User: How can a small protein grip a site that mixes lysines and arginines with exposed greasy patches? The target is the DNA-protecting protein DprA from Caldisericota, possibly just one domain.

Target sequence: MDLLKTVALNYLRFNKPKEAKIYLKEFLDNDSFDFNVDKYYIEFAEKEIEKAKEYNVQLIPFYDEKYPNALSLLKDKPILLYVKGDFIEFPKDAVAIVGSRKCTNYGKSVAYKIAYDLASVGVSIVSGLAYGIDSAAHNGALDANGKTIAILGSGIDVIYPRDHLSLSRKIEENGFIVSEFPFGTEPMKYNFPFRNRIISALSLGVIVVEAELKSGSLITAMHAIEQGKEVFAVPGNITSPTSLGTNALIRDGAIPLLDVNDIFENIKELNHLKLSKRIEEFSEIEQAILNMLEDGDTFDTLKEKISSGDFLISDSEILATLTTLEVRGYLKKTLGRYFKI

Starting minibinder: VDKAHVVASFSNGYEVDERLEEELLKLLEEGYSAEEAAKRLAELIEEENDDDEKLVSVSVFESDDIDDDDEFVYIRYLHNDELHWFYFFLEEE

A model of the two together, with the target as the first chain:
Amino acid sequence: MDLLKTVALNYLRFNKPKEAKIYLKEFLDNDSFDFNVDKYYIEFAEKEIEKAKEYNVQLIPFYDEKYPNALSLLKDKPILLYVKGDFIEFPKDAVAIVGSRKCTNYGKSVAYKIAYDLASVGVSIVSGLAYGIDSAAHNGALDANGKTIAILGSGIDVIYPRDHLSLSRKIEENGFIVSEFPFGTEPMKYNFPFRNRIISALSLGVIVVEAELKSGSLITAMHAIEQGKEVFAVPGNITSPTSLGTNALIRDGAIPLLDVNDIFENIKELNHLKLSKRIEEFSEIEQAILNMLEDGDTFDTLKEKISSGDFLISDSEILATLTTLEVRGYLKKTLGRYFKI
Amino acid sequence: VDKAHVVASFSNGYEVDERLEEELLKLLEEGYSAEEAAKRLAELIEEENDDDEKLVSVSVFESDDIDDDDEFVYIRYLHNDELHWFYFFLEEE
């Protein structure tokens, strides 16, 4: 199989889909096809490969050893993936976290905490880089120093939303960004439901944190079901618009997500994690804070205790650590004071 | 809404049935909402009574990734016991 032909065919697929239909079917079914595409597409493919080298983007055709087996099982598999970031191989232990871009603070906290906890034990977090639930999940994984993967509905060089350019760069440092679309592809509304099949396929299961009844993130759950993957949904108040979609998923058979162990118990590839005695490990500074904290301490009181110790740590790092511990459920802040749970 | 248009369609590796797309456009020109049009398309799939095709679901969704509340129709059906899906994005004028 030829990379040049594969890149040309991928571009043809998105520019002349009716013309590409027969070639795509024959290409995927028989690993061969008549290479009678317009010279323009071959010249495009040559430039695309050169641009990938220039931008440090890996091109992973479906026949490559690095192409994930989970995607190979789809009849509508991507024939080519663009990958950028800290990429050696696609992780086998990955879970998707998706949901509304217009989510509640509760939804953000849940997405962040579940992503953090999963990433802390080596599970990679897959999401779509969107506002709301997606970004909260990515940030949770990053704050756990874990791996997270963003699947784009645009060219790999076109970060959408633009507000997430900084987030995308952080993801690249300890994870990677994936796109099926050629360089320069604008984030068209119709690309995103198609992209969602990749989010579910790369994952062992899909978690929907918040979704309205018509939310496009429910399509990721539908893809997961069709792919034989588990679907988890966070329950919410029956009167909350952002819980109508997730509650409907639960009614229809999705697993209600009550804590992270529901994921370990219901995904057999992850069962060993619920038995690990190392799930609740703390960093050196986290442990120090938990040891020094007395119920009712203010930030200033705790800061003085830490300054007396062996730690050289900034105020912002202390505050970030306290926030992390609160999100993880080990302490609570009330009226400017901290309490152990 | 005599001004709605099919902007794009996607399927799981198969070209969208041009007849269903044409019927969707007719329904929208007659003033049906996206949801009403989706239900009518479901009836057309079942009315053709092709033993090889069975409707699974028809849904209307909104984009959740882009700052645009445009609706699209998402259709799932069986063809020779194989699951197919396709969707249509609509644009109002």

Expert: The starting design offers an acidic loop to the positive charges and aromatic strand residues to the greasy patches. All structures and binding effects here are computed, not measured. Residues numbered above 93 are the target's; the rest are the binder's unless marked.

User: In N12K/F61W/F89H, Asn12 originally touches target Asp76, Phe61 lies against Lys214, Leu218, Ile219 and Met222, and Phe89 against Lys189, Tyr190 and Pro193. Where does this mutant stand?

Expert: Behind the start in predicted binding. Trp61 keeps its neighbours, but Lys12 and His89 only graze the target. Losing nonpolar cover over Tyr190 and Pro193 may contribute.

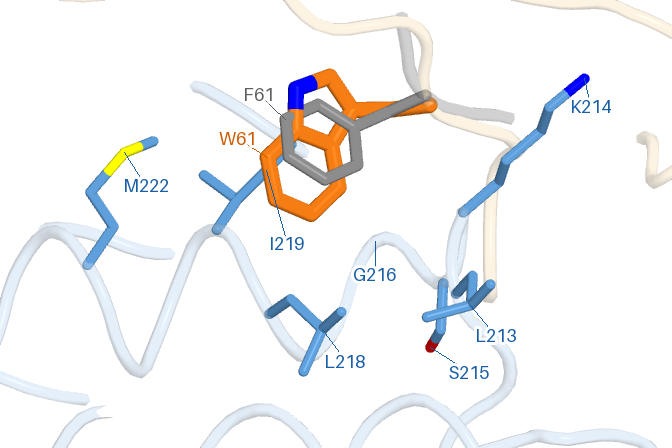
F61W beside Lys214, Leu218, Ile219 and Met222, with the old side chain gray, the new orange and target residues blue. Throughout, dashed lines are the polar contacts of just the one model drawn; some don't hold up in repeat predictions, and the text doesn't count them.

User: E62D/D64G/E71N alters loop acids. Glu62 pairs backbones with Lys214 and Gly216, Asp64 hydrogen-bonds to Ser215 and Ser217, and Glu71 salt-bridges Lys214. Help, hindrance or neither?

Expert: Neither, in the model. Asp62 retains backbone pairing with Lys214, and Gly64's backbone bonds to Arg101. Asn71 loses the salt bridge, but Glu35 takes it over, perhaps compensating.

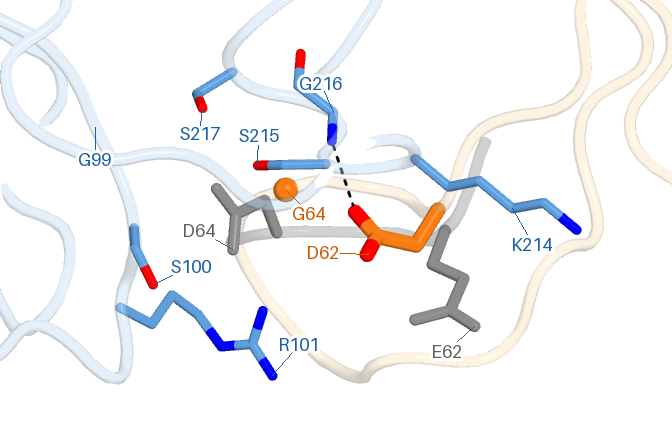
D64G and E62D near Arg101, Lys214, Ser215 and Ser217.

User: How does predicted binding shift with E35Q/D65I/R76N? Helical Glu35 has no steady partner, loop Asp65 salt-bridges Arg195, and strand Arg76 salt-bridges Glu226.

Expert: Downward, by prediction. Ile65 meets Tyr160, Lys189 and Phe192, while Gln35 and Asn76 find no lasting partner. The added packing probably cannot repay the lost charge pairs.

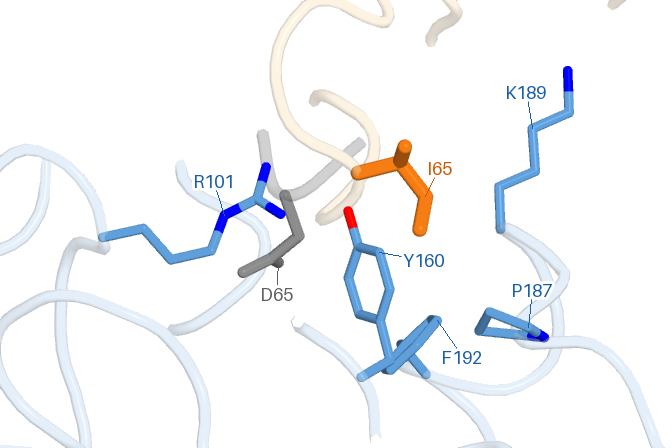
D65I near Tyr160, Lys189 and Phe192, with the old binder overlaid on the new pose.

User: Is modelled binding better with S11I/E35H/E62L? Of these, only Glu62 steadily contacts the target, at Lys214 and Gly216.

Expert: No, it is predicted to be about the same. Leu62 keeps the backbone bond to Lys214, suggesting that this position needs no charge.

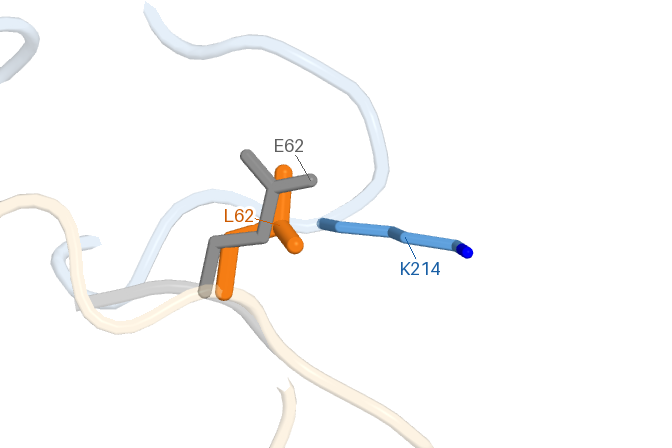
E62L beside Lys214.

User: Summarise the consequence of F61Q/D68Y/E71L. Phe61 covers the patch around Ile219, while Asp68 and Glu71 pair with Lys189 and Lys214.

Expert: Reduced predicted binding. Gln61 loses Leu218 and Met222, and both salt bridges go, although Glu35 again reaches Lys214. A polar amide probably suits that greasy patch poorly.

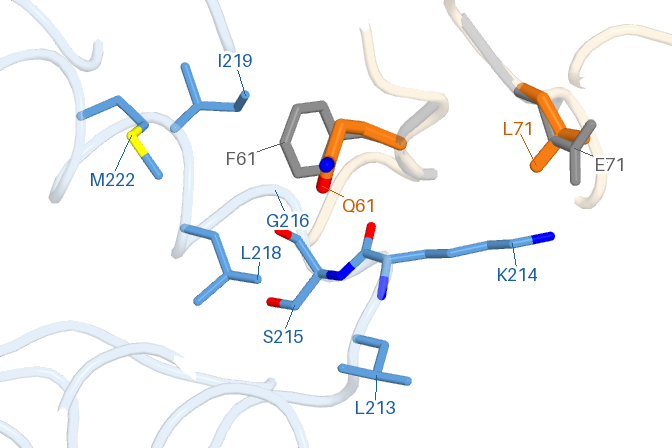
F61Q and E71L near Lys214, Leu218, Ile219 and Met222.

User: Where does F10I/S59Y/L83H stand? On the strands, Phe10 rests on Tyr190 and Phe194, Ser59 brushes Met222, and Leu83 touches Glu226.

Expert: Behind the running best, in the model. Ile10 loses Tyr190, His83 stays against Glu226, and Tyr59 reaches Met222 as Phe61 loses it. The new ring may compete with Phe61.

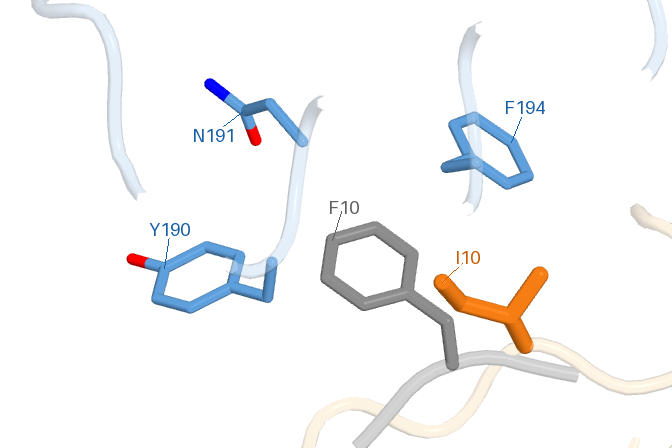
F10I near Tyr190 and Phe194.

User: What is the verdict on E35V/D64I/E82L? Glu35 is unpaired, Asp64 bonds to the two serines, and strand Glu82 salt-bridges target Lys75.

Expert: A large predicted hindrance. The model cannot place this binder reliably, so any explanation is tentative. Glycine was tolerated at 64, but bulky isoleucine may not fit that polar spot; losing Glu82 could also matter.

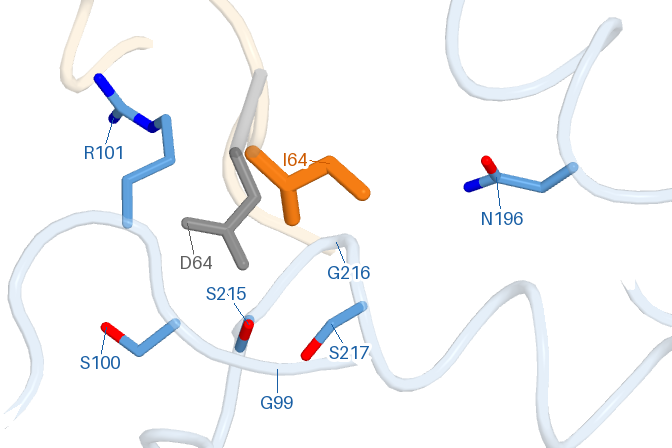
D64I near Arg101, Ser215 and Ser217.

User: How does E71Q/R76K/E82K shift computed binding? The original residues salt-bridge Lys214, Glu226 and target Lys75, respectively.

Expert: Sharply downward, by prediction. No replacement holds a steady contact, and Phe72 and Tyr74 leave Ile219. Lysine at 76 may lack arginine's reach, and at 82 it may repel target Lys75.

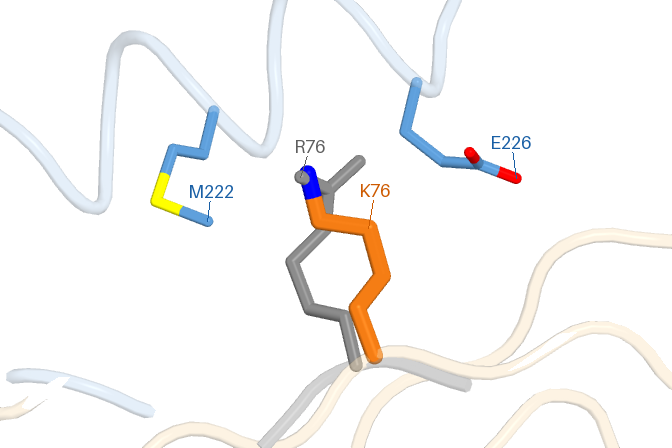
R76K near Met222 and Glu226.

User: Is F10I/I66Y/Y74M predicted to bind better? Phe10 covers Tyr190 and Phe194. Loop Ile66 touches Tyr160 and Lys189, its backbone bonded to Arg101, and strand Tyr74 covers Ile219 and Met222.

Expert: No, computed binding is about level. Tyr66 and Met74 keep those partners, so both positions seem to accept other largely nonpolar groups. Ile10 again loses Tyr190, suggesting that contact is dispensable.

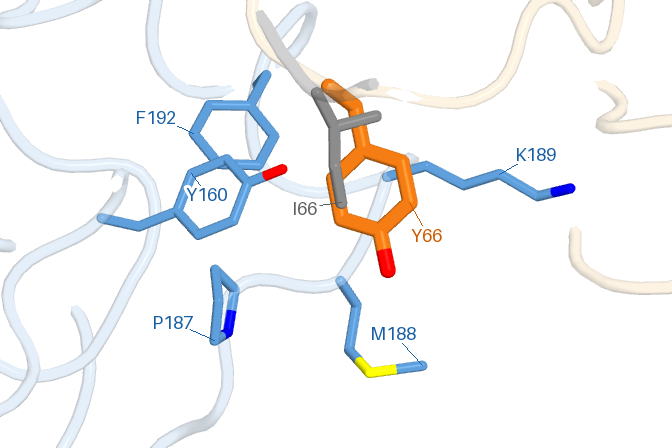
I66Y near Tyr160, Lys189 and Phe192.

User: Summarise S63D/E82Y/F89V. Loop Ser63 brushes Arg101, Glu82 pairs with target Lys75, and Phe89 covers Lys189, Tyr190 and Pro193.

Expert: Reduced binding is predicted, and the binder shifts position. Asp63 grazes Lys189, Tyr82 moves to target Lys25, and Val89 loses steady contact, probably being too short to replace the ring.

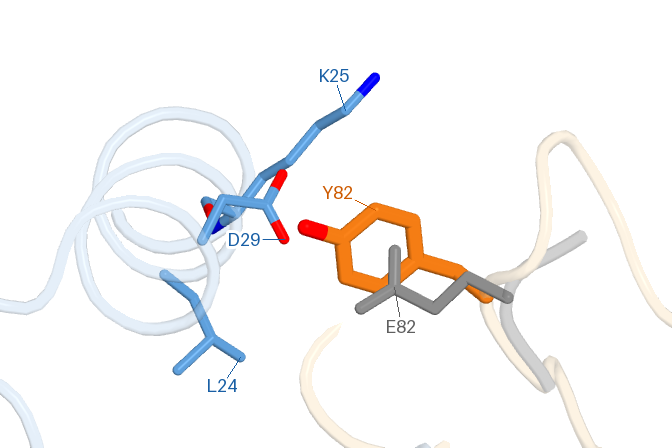
E82Y near target Leu24, Lys25 and Asp29, with the old binder overlaid on the new pose.

User: Where does F61Y/I66K/E82S stand? The originals contact the Ile219 patch, Tyr160 and Lys189, and target Lys75, respectively.

Expert: Behind in predicted binding, so the start remains the running best. Tyr61 loses Met222 and Ser82 forms no salt bridge. Lys66 gains contacts, but its charge may be unwelcome beside Lys189.

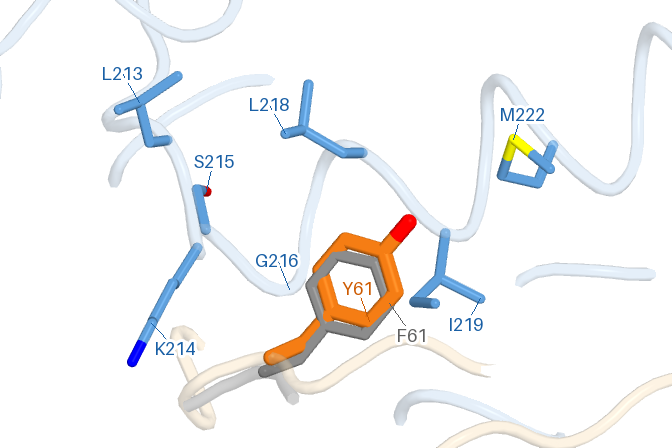
F61Y beside Lys214, Leu218, Ile219 and Met222.

User: What is the verdict on F10G/E53F/W85H? Phe10 covers Tyr190 and Phe194, loop Glu53 has no steady partner, and strand Trp85 leans on His223 and Glu226.

Expert: A predicted help, and this becomes the running best. His85 hydrogen-bonds to Glu226, plausibly suiting the acid better than tryptophan's bulk. Gly10 gives up its aromatic partners, Ser9 meets Phe194, and Asp64 gains Ser100 and Arg101. Phe53 stays clear of the target. No single mutation can be credited.

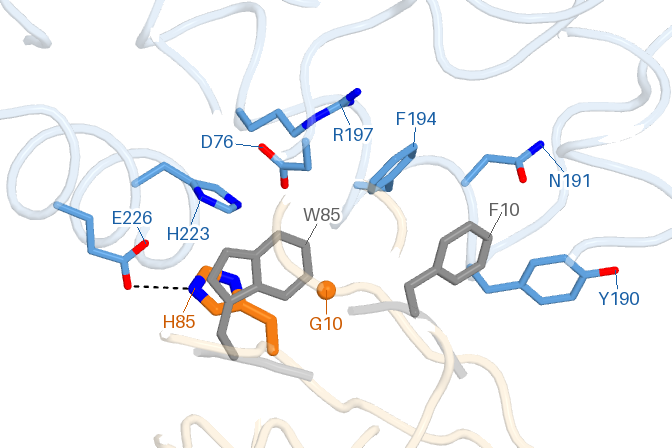
W85H and F10G near Tyr190, Phe194, His223 and Glu226.

User: From that design, how does E62D/D70I/Y87D shift predicted binding? Glu62 pairs backbones with Lys214 and Gly216, loop Asp70 salt-bridges Lys189, and strand Tyr87 covers Tyr190 and Pro193, also bonding to Tyr190's backbone.

Expert: Steeply downward, in the model. Asp62 keeps only Lys214, Ile70 touches Lys189 without charge pairing, and Asp87 loses steady contact. E62D was tolerated earlier, so the lost ring and salt bridge are likelier causes.

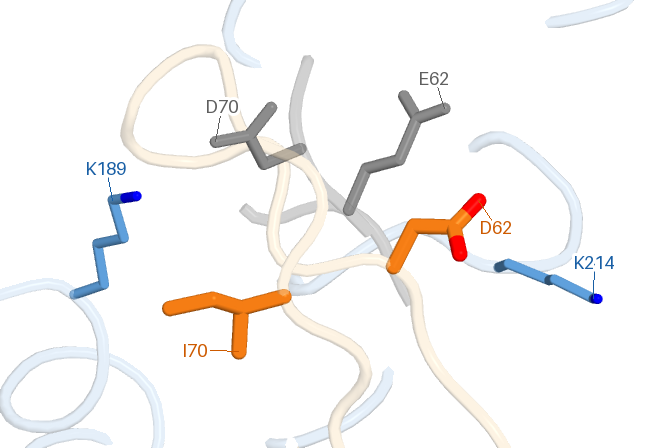
E62D and D70I near Lys189 and Lys214.

User: Is binding expected to be better with N12Y/I66W/F72V? Asn12 brushes target Leu24 and Lys75, Ile66 now sits against Tyr160, Pro187, Lys189 and Phe192, and strand Phe72 spans Pro193 and Ile219.

Expert: No, it is predicted to be far worse. Tyr12 only skims the surface, Trp66 loses Pro187, and Val72 loses Ile219. Valine seems too short to span both patches, and tryptophan may disturb the loop, where Ser63 and Asp64 lose contacts.

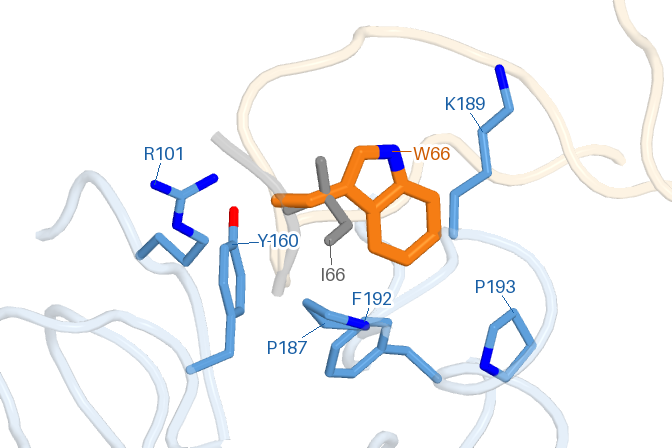
I66W near Tyr160, Pro187, Lys189 and Phe192.

User: Summarise E62T/I66L/L83V. Glu62 makes its backbone bonds, Ile66 lies between Tyr160 and Phe192, and Leu83 touches Glu226.

Expert: Enhanced predicted binding, making this the running best. Thr62 and Val83 keep the same partners, and Leu66 keeps all but Pro187. The contacts do not explain the gain.

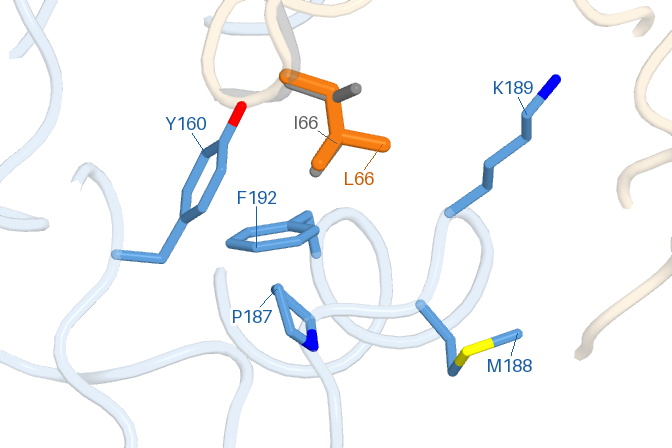
I66L near Tyr160, Lys189 and Phe192.

User: Where does S9I/S57I/D67P stand against that? On the strands, Ser9 brushes Tyr190 and Ser57 has no steady partner. Loop Asp67 salt-bridges Arg101, and its backbone bonds to Tyr160.

Expert: Behind, by prediction. Ile9 gains Tyr190 and Phe194, and Ile57 gains Met222, but Pro67 keeps only a backbone bond to Arg101. Proline lacks both charge and a backbone NH, which may outweigh the extra packing.

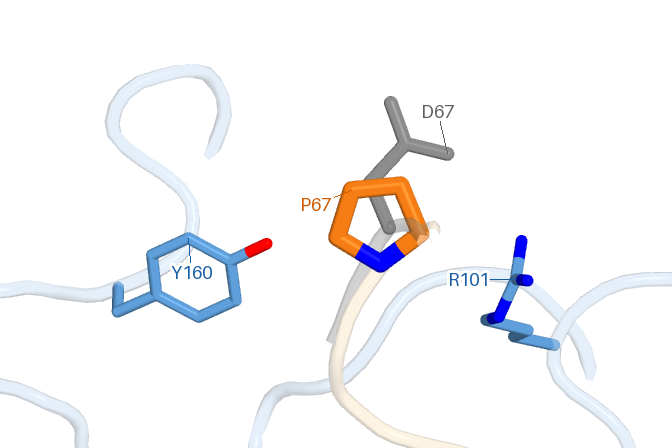
D67P near Arg101 and Tyr160.

User: Which design is best overall?

Expert: The one carrying F10G/E53F/W85H and E62T/I66L/L83V. It is predicted to bind far better than the start, with a confidently modelled interface.

Final sequence: VDKAHVVASGSNGYEVDERLEEELLKLLEEGYSAEEAAKRLAELIEEENDDDFKLVSVSVFTSDDLDDDDEFVYIRYLHNDEVHHFYFFLEEE

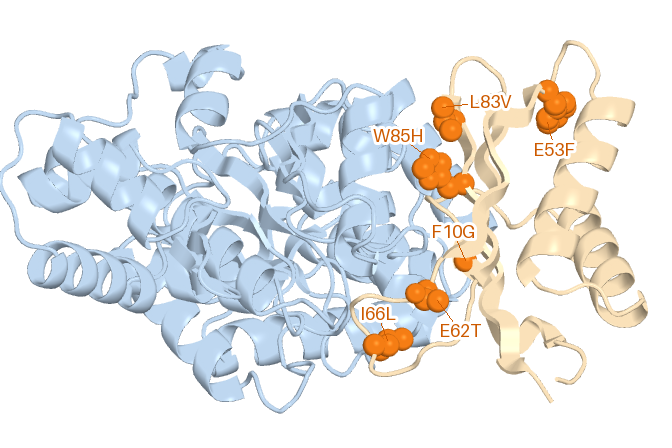
The final complex, with the target pale blue, the binder pale orange and changed side chains as orange spheres.

User: What does this target want from a binder?

Expert: The predictions favor acids facing its positive charges: Asp65 at Arg195, Asp67 and Asp69 at Arg101, Asp70 at Lys189, and Glu82 at target Lys75. Glu35 or Glu71 can serve Lys214. Asp64 suits the serines, while position 62 works mainly through its backbone. Opposite Glu226, the favored partners are Arg76 and His85.

The greasy patches favor Phe61 over Leu218, Ile219 and Met222, Phe72 across Pro193 and Ile219, Tyr87 and Phe89 over Tyr190 and Pro193, and leucine at 66. Position 10 needs no ring.

The predictions disfavor shrinking the rings at 72, 87 and 89, replacing Phe61, Arg76 or Glu82, and putting isoleucine at 64, lysine or tryptophan at 66, or proline at 67. Because mutations always came in groups, each preference remains an inference.